Interviewer: The surface that this nanobody covers is mostly helix, with a little strand and loop beside it, and it mixes oily side chains with charged ones. It belongs to the cytotoxic translational repressor of a toxin-antitoxin system from Fretibacterium, a toxin that shuts down protein synthesis. Here are the two starting chains.
Target sequence: MMWTVTVMPTAEKQLARIPNPDKGRILAAIVALEDGIEGRDVRPLAGGRDYRLRVGKWRVLMDVDDENLAIYINRVGPRGDVYK
Starting nanobody: EVQLQASGGGFVQPGGSLRLSCAASGYNIAIYAMGWFRQAPGKEREFVSAIGRFSGGKTYYADSVKGRFTISRDNSKNTVYLQMNSLRAEDTATYYCAPAEFSENLRSESAYDYWGQGTQVTVSS

Co-folded model of the target and the binder:
């Protein structure tokens, strides 16, 4: 089942500031979400459709829309900063 | 080492259609934004269309092609397409595709890291 994955403007700016090789690892993990979140290092956040994907020391906050098979990447950052 | 191959160009009558393909080897284009630019002889290269990274990438079009051209991507084939309908003589040009590491300012040539060889589109009676 194929999911539509979209990186939102804030997350694009955050990704631009992340140096390789970490940026490459994050991007690879995000592209894998096109196959869905099952079996990946993803956990729900409090309420709603909010989830976090873990990639090493980095966290990817995302909105998962099961009805439309869509994932929106909202924020990317280090563990301590991504939730602020 | 990385190669971009634009193809699908040719001769077509006004009002006709062509589909251009931009296929990559040596890297995964799914993680890049991709753009189409064109250049007629004696003119500067101009923006045509772009698509953001991943399957949900946002699409962008030059005003002159909106409603006639459609950009799409098929990441399983490592390819981006430009469907060109209702072609006009002023669409005659060499068309180039290029990747961008970041999805900002995709209408500008400066956003793109590398340019492949182009494919010629000629719209003539």
């Amino acid at each position: 089942m194929m999911w539509t994955v979209t990186v939102m403007p804030t997350a694009e700016k955050q990704l631009a500031r992340i140096p390789n090789p970490d940026k490459g690892r994050i991007l690879a993990a995000i592209v894998a979400l096109e196959d869905g979140i099952e079996g990946r290092d993803v956990r729900p956040l409090a309420g709603g459709r909010d989830y976090r994907l873990r990639v090493g020391k980095w966290r990817v906050l995302m909105d998962v829309d099961d009805e439309n098979l869509a994932i929106y990447i909202n924020r990317v950052g280090p563990r301590g900063d991504v939730y602020k | 080492e990385v190669q971009l191959q634009a193809s699908g160009g040719g001769f077509v009558q006004p009002g006709g259609s062509l589909r251009l393909s931009c296929a990559a080897s040596g890297y995964n284009i799914a993680i890049y934004a991709m753009g189409w630019f064109r250049q007629a002889p004696g003119k500067e290269r101009e923006f045509v269309s772009a698509i953001g990274r991943f399957s949900g990438g946002k699409t962008y079009y030059a005003d002159s092609v909106k409603g006639r051209f459609t950009i799409s991507r098929d990441n399983s084939k490592n390819t981006v397409y430009l469907q060109m309908n209702s072609l006009r003589a002023e669409d005659t040009a060499t068309y180039y595709c290029a990747p961008a590491e970041f999805s900002e300012n995709l209408r500008s040539e400066s956003a793109y890291d590398y340019w492949g060889q182009g494919t010629q589109v000629t719209v003539s009676s």

Interviewer: How does the starting design hold that surface?

Designer: Everything here, poses and rankings alike, is computed, with no assay behind it, so real binding remains unknown. Residues are numbered straight along each chain. In the model, the binder's Phe54 sits among the target's Val5, Val7, Leu27, Ile30 and Val31. Its neighbor Ser55 hydrogen-bonds to Glu34 and to the backbone of Trp3 and Val5, while Gly56 pairs backbone to backbone with Val5. Arg53 forms a salt bridge with Glu12 and also touches Leu27, as does Ile31. From the third loop, Glu101 pairs with Lys23, Phe102 rests on Ala16, and Ser103 hydrogen-bonds to Glu12.

Interviewer: The first variant makes two changes, Phe54→Tyr and Ser103→Gly. What do they do?

Designer: Together they are expected to hurt. Phe54 fills the oily pocket and Ser103 holds Glu12, but the variant's pose is too uncertain to show what replaces those contacts. Tyr brings a polar hydroxyl to an oily site and Gly has no side chain to bond with, so either change could be responsible.

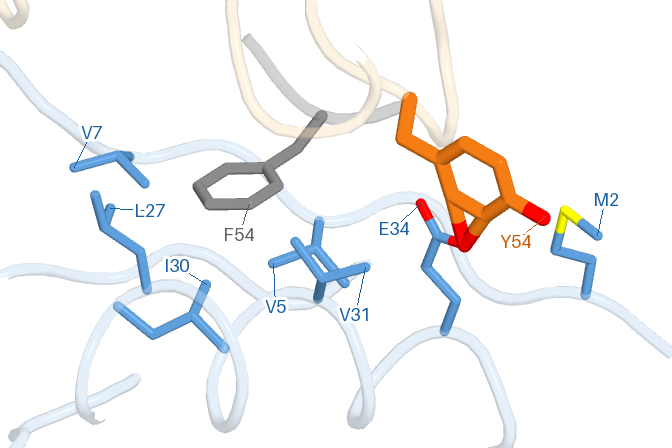
Close-up of Phe54→Tyr, with the old side chain in gray, the new one in orange and target residues including Val5, Val7, Leu27 and Ile30 in blue. Dashes in these pictures mark polar contacts in a single prediction; the description keeps to bonds found in a majority of the models.

Interviewer: Next, from the same starting design, Phe54→Trp with Ser55→Tyr.

Designer: This pair ranks worse. Phe54 loses its place to a larger aromatic, and Ser55, with its bonds to Glu34 and the Trp3 and Val5 backbone, gives way to a much bulkier residue. The new contacts can't be read with confidence. Excess size is a likely reason, though the pair doesn't show at which position.

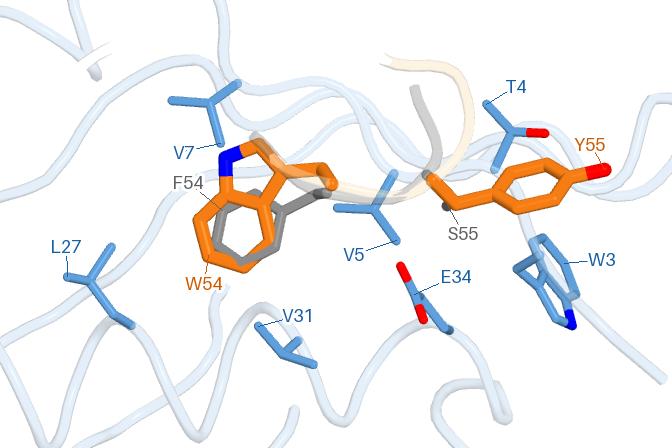
Close-up of Phe54→Trp and Ser55→Tyr beside the target's Val5, Val7, Leu27 and Glu34.

Interviewer: Then a single change, Ile31→Phe, in the first loop.

Designer: Predicted affinity falls. Ile31 touches the target's Leu27, and no reliable contact can be assigned to Phe31. An aromatic ring should suit an oily neighbor, so chemistry alone doesn't explain the loss; the larger ring may simply lack room in this pose.

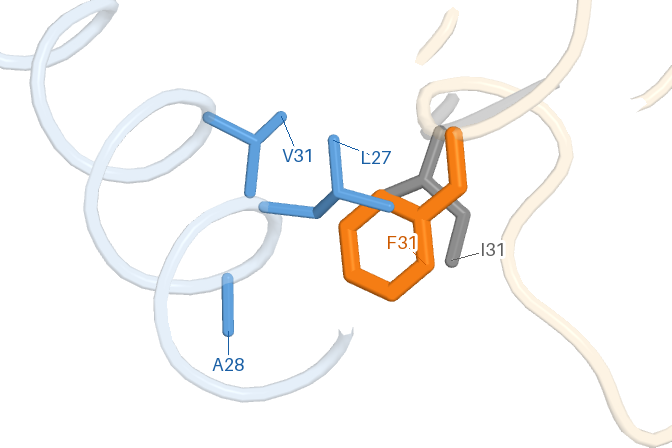
Close-up of Ile31→Phe beside the target's Leu27, Ala28 and Val31.

Interviewer: And Ser55→Phe, also alone?

Designer: A predicted loss, and this time only one change can account for it. Ser55 uses its small polar side chain to bond with Glu34 and the backbone of Trp3 and Val5. Phe can't make those bonds and is far larger, which probably explains the drop, although its own pose is unclear.

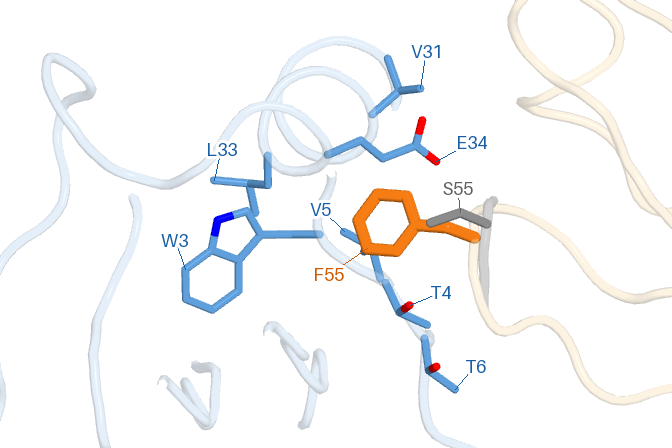
Close-up of Ser55→Phe, laid onto the earlier pose, beside the target's Trp3, Val5 and Glu34.

Interviewer: What about Phe54→Arg together with Ser55→Ala?

Designer: The variant ranks worse than the running best, which is still the starting design. Arg puts a charge where Phe54 meets Val5, Val7, Leu27, Ile30 and Val31, and Ala removes the hydroxyl that Ser55 uses. Both look unfavorable, but the model is unsure of the new arrangement and the two effects can't be separated.

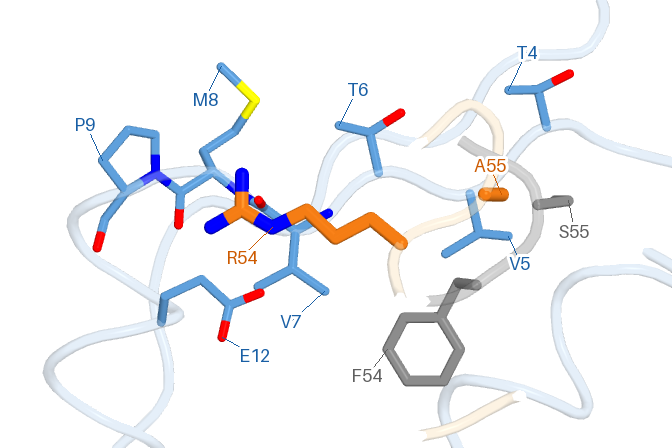
Close-up of Phe54→Arg and Ser55→Ala, laid onto the earlier pose, with the target's Val5, Val7 and Glu12 among the residues drawn.

Interviewer: Gly56→Ser and Ser110→Asp come next.

Designer: They are expected to hurt as a pair. Gly56 lies against the target's strand, its backbone bonded to Val5 and Thr6, whereas Ser110 has no steady contact to lose. Any side chain at 56 may crowd that close approach, but the variant's pose is too vague to confirm it.

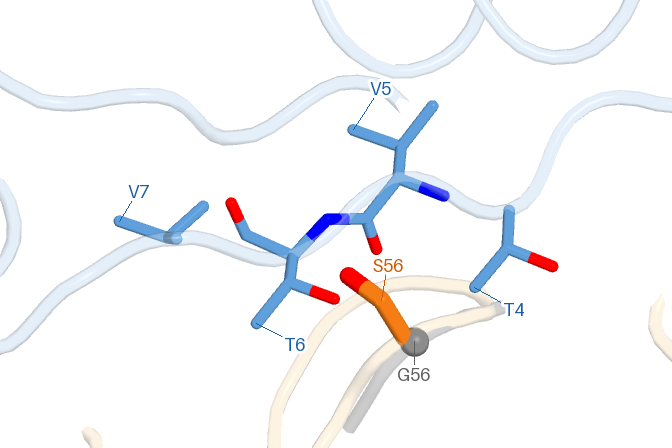
Close-up of Gly56→Ser, laid onto the earlier pose, beside the target's Thr4, Val5, Thr6 and Val7.

Interviewer: In the third loop, Phe102→Ser.

Designer: Predicted affinity rises, and the change is carried forward. The contacts don't explain why: Phe102 gives up its packing on Ala16, Ser102 finds no steady partner, and Glu101 loses its salt bridge with Lys23. Perhaps an exposed aromatic ring is a poor fit here, but that is a guess.

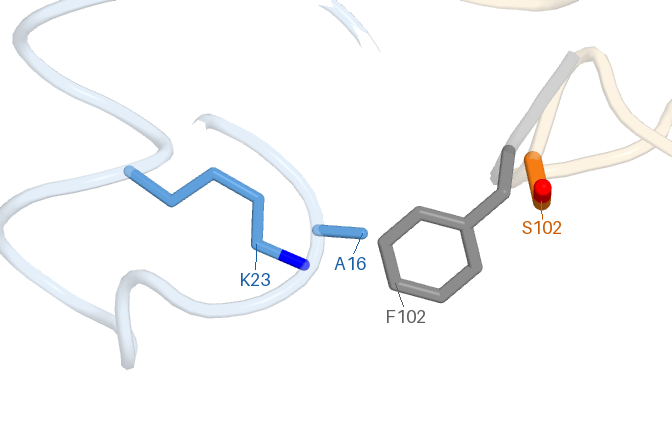
Close-up of Phe102→Ser beside the target's Ala16 and Lys23.

Interviewer: With Ser102 in place, the next variant has Arg53→Ile and Ser55→Thr.

Designer: This brings a large predicted loss. Arg53 pairs with the target's Glu12 and touches Leu27; Ile keeps an oily surface but has no charge to offer Glu12. That is the likelier weakness, since Thr55 keeps the hydroxyl of Ser55. Still, the pose is uncertain and the changes are tested together.

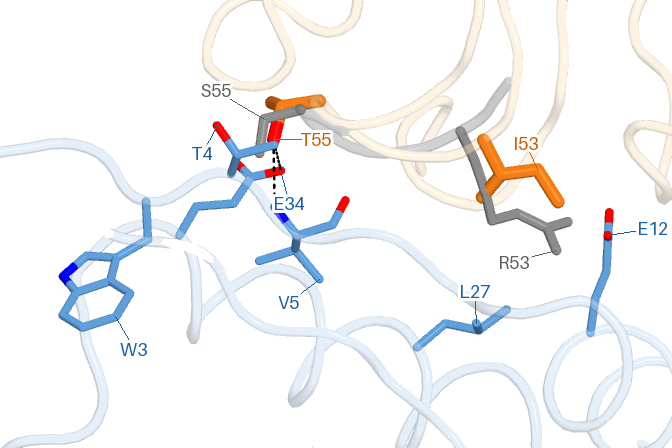
Close-up of Arg53→Ile and Ser55→Thr beside the target's Glu12, Leu27 and Glu34.

Interviewer: Ile31→Leu and Gly56→Asn, then.

Designer: Predicted affinity is much lower. Leu is as oily as the Ile31 that touches Leu27, so the milder swap seems to be at 31. Asn56 puts a side chain where Gly56 bonds through its backbone to Val5 and Thr6, and crowding there is a plausible cause. No dependable new contacts are available to settle it.

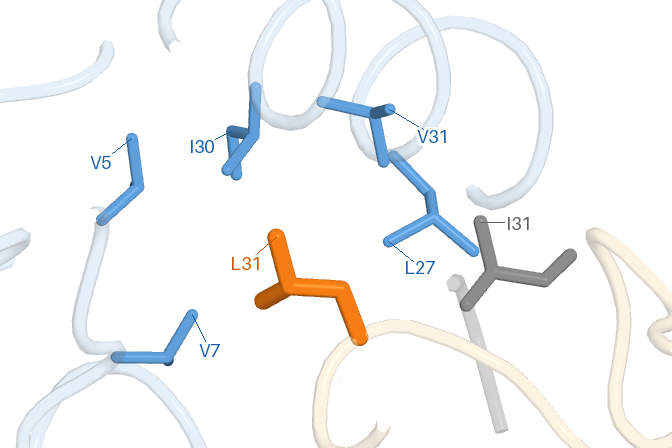
Close-up of Ile31→Leu beside the target's Val5, Val7, Leu27 and Ile30.

Interviewer: Another pair: Gly56→Asp with Glu104→Asp.

Designer: It ranks far worse. Glu104 makes only slight contact with the target's Lys13, and Asp keeps its negative charge, so suspicion falls on position 56, where Gly again gives way to a side chain beside Val5 and Thr6. The model doesn't place either new residue firmly.

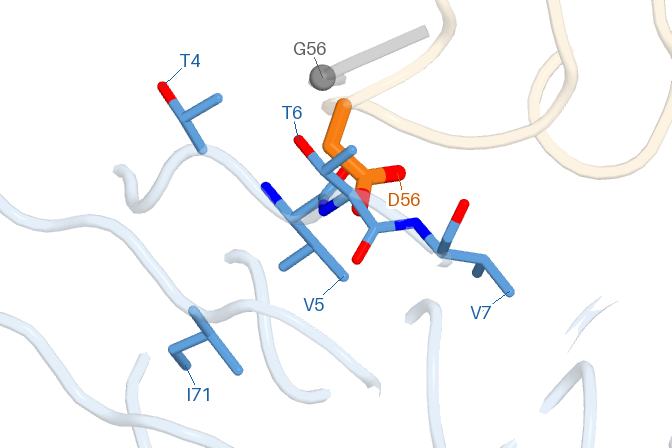
Close-up of Gly56→Asp, laid onto the earlier pose, with the target's Val5, Thr6 and Ile71 among the residues drawn.

Interviewer: Ser55→Asp and Gly56→Thr?

Designer: Strongly unfavorable, by prediction. Asp55 would bring a negative charge to the target's Glu34, which Ser55 approaches with a neutral hydroxyl, so repulsion is a reasonable inference. Thr56 also adds bulk beside Val5. The blame can't be divided, and the resulting contacts are unresolved.

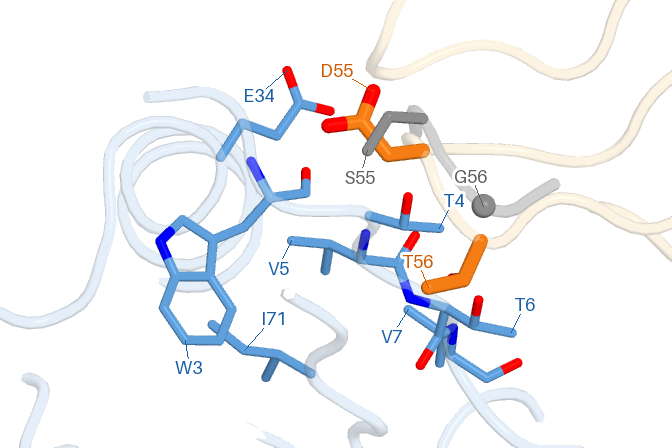
Close-up of Ser55→Asp and Gly56→Thr, laid onto the earlier pose, beside the target's Val5, Thr6 and Glu34.

Interviewer: Now Ser55→Trp with Gly56→Asn.

Designer: Again the predicted loss is large. Trp55 is much bigger than Ser55 and lacks its hydroxyl for Glu34 and the Trp3 and Val5 backbone, while Asn56 replaces the bare Gly. Size is the simplest explanation, but the pose gives no firm view of either residue.

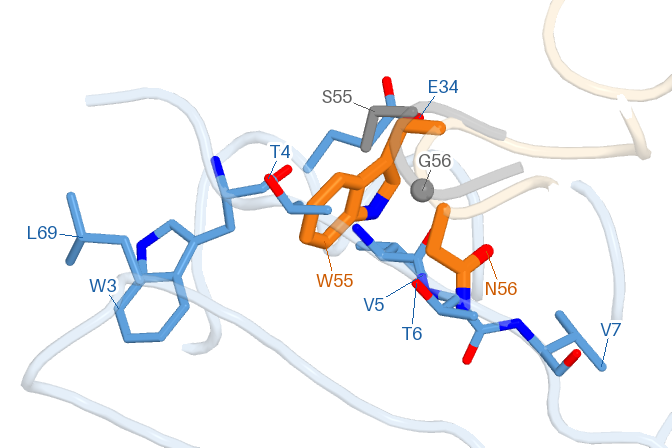
Close-up of Ser55→Trp and Gly56→Asn, laid onto the earlier pose, beside the target's Trp3, Val5 and Glu34.

Interviewer: Ile31→Phe returns, now alongside Ser102. Does the new background matter?

Designer: Not enough: the variant still ranks worse. Ile31 keeps its contact with Leu27 in the running best, and Phe31 again can't be placed reliably. Lack of room for the larger ring remains a possible reason.

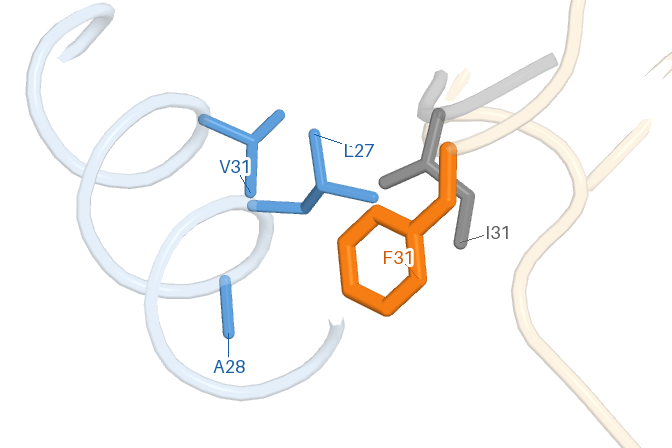
Close-up of Ile31→Phe, with Ser102 in the background, beside the target's Leu27, Ala28 and Val31.

Interviewer: Ala33→His and Ser55→Thr are next.

Designer: The pair is expected to help and becomes the running best. Ala33 has no steady contact, and His33 just reaches Glu12. Thr55 keeps the bonds to Glu34 and the Trp3 and Val5 backbone and adds packing on Met2, probably through its extra methyl group. Ser103 loses its bond to Glu12, so the gain isn't free, and neither change can claim it alone.

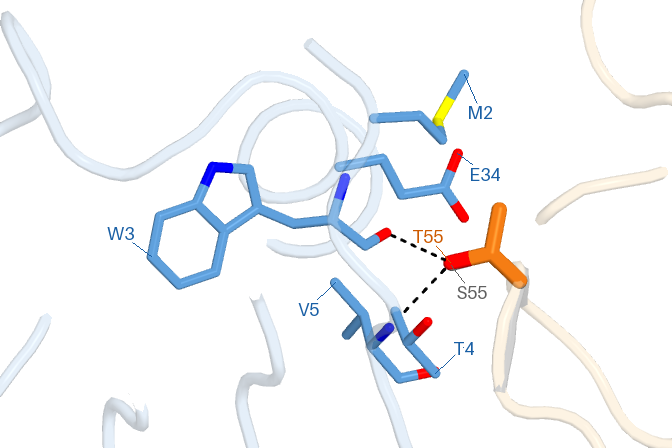
Close-up of Ser55→Thr beside the target's Met2, Trp3, Val5 and Glu34.

Interviewer: On that background, Ile31→Phe is paired with Ser102→Leu.

Designer: A large predicted gain, and both changes are kept. Phe31 now packs on Gly24, Leu27 and Ala28, where Ile31 reaches only Leu27. Leu102 packs on Glu12 and Lys13, where Ser102 has no steady contact. The whole pose shifts: His33 hydrogen-bonds to Glu12 and Glu101 packs on Ala16, while Arg53 leaves Leu27 and Thr55 drops its bonds to the Trp3 and Val5 backbone. More oily contact probably helps, but whether Phe31 needs Leu102, the earlier changes or the shift itself is unresolved.

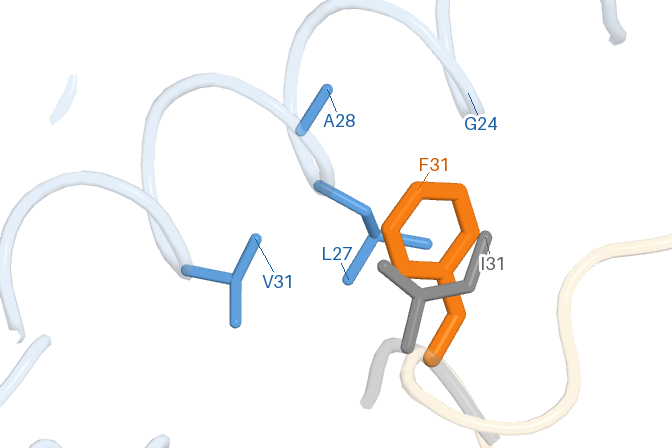
Close-up of Ile31→Phe beside the target's Gly24, Leu27, Ala28 and Val31.

Interviewer: And Thr55→Tyr with Ser103→Lys?

Designer: Predicted affinity drops sharply, so the running best stands. Thr55 packs on Met2 and bonds to Glu34, and Ser103 bonds to Glu12. Tyr55 is probably too large for its site. Lys103 could in principle attract Glu12, so charge doesn't explain the loss, and the pose leaves both new residues unclear.

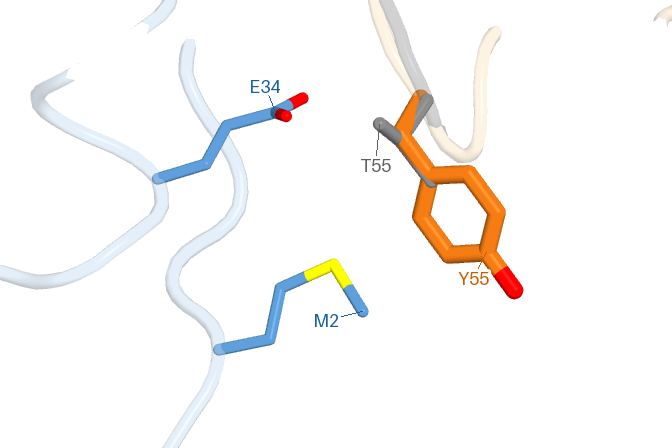
Close-up of Thr55→Tyr, laid onto the earlier pose, beside the target's Met2 and Glu34.

Interviewer: Which design stands at the end?

Designer: The one carrying Phe31, His33, Thr55 and Leu102, which ranks far better than the start, with a confidently predicted interface.
Final nanobody: EVQLQASGGGFVQPGGSLRLSCAASGYNIAFYHMGWFRQAPGKEREFVSAIGRFTGGKTYYADSVKGRFTISRDNSKNTVYLQMNSLRAEDTATYYCAPAELSENLRSESAYDYWGQGTQVTVSS

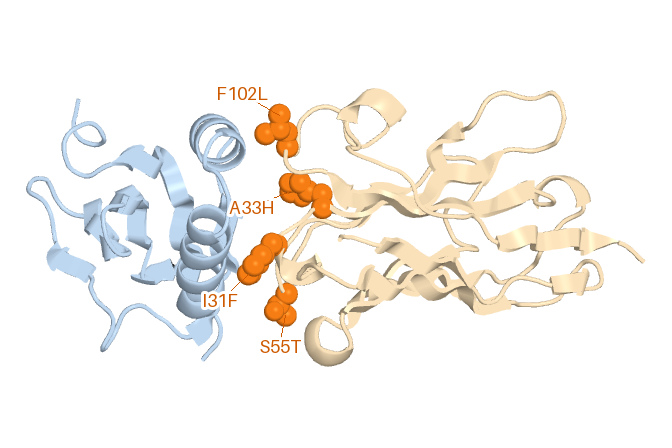
The whole final complex, with the target in pale blue, the binder in pale orange and the side chains that differ from the start as orange spheres.

Interviewer: So what does this target want from a binder?

Designer: The predictions favor an oily core with polar and charged contacts around it. At 54, they favor Phe against Val5, Val7, Leu27, Ile30 and Val31; Tyr, Trp and Arg all rank worse, though always beside a second change. Position 55 wants a small residue with a hydroxyl, Ser or Thr, near Glu34. Phe fails there alone, and Tyr, Trp, Asp and Ala fail in pairs. Position 56 is best left as Gly, since every replacement ranks worse, again only in pairs.

Arg53 and His33 suit the acidic Glu12, and Glu101 suits the basic Lys23. Ser103 also serves Glu12, and neither Gly nor Lys improves on it in the pairs tried. At 102, Ser ranks better than Phe, and Leu does better still when it arrives with Phe31. That aromatic at 31 is favored only in this last setting, having failed twice without it. What to avoid, then, is bulk or negative charge at 55, side chains at 56, and the loss of positive charge at 53, while judging position 31 only together with its surroundings.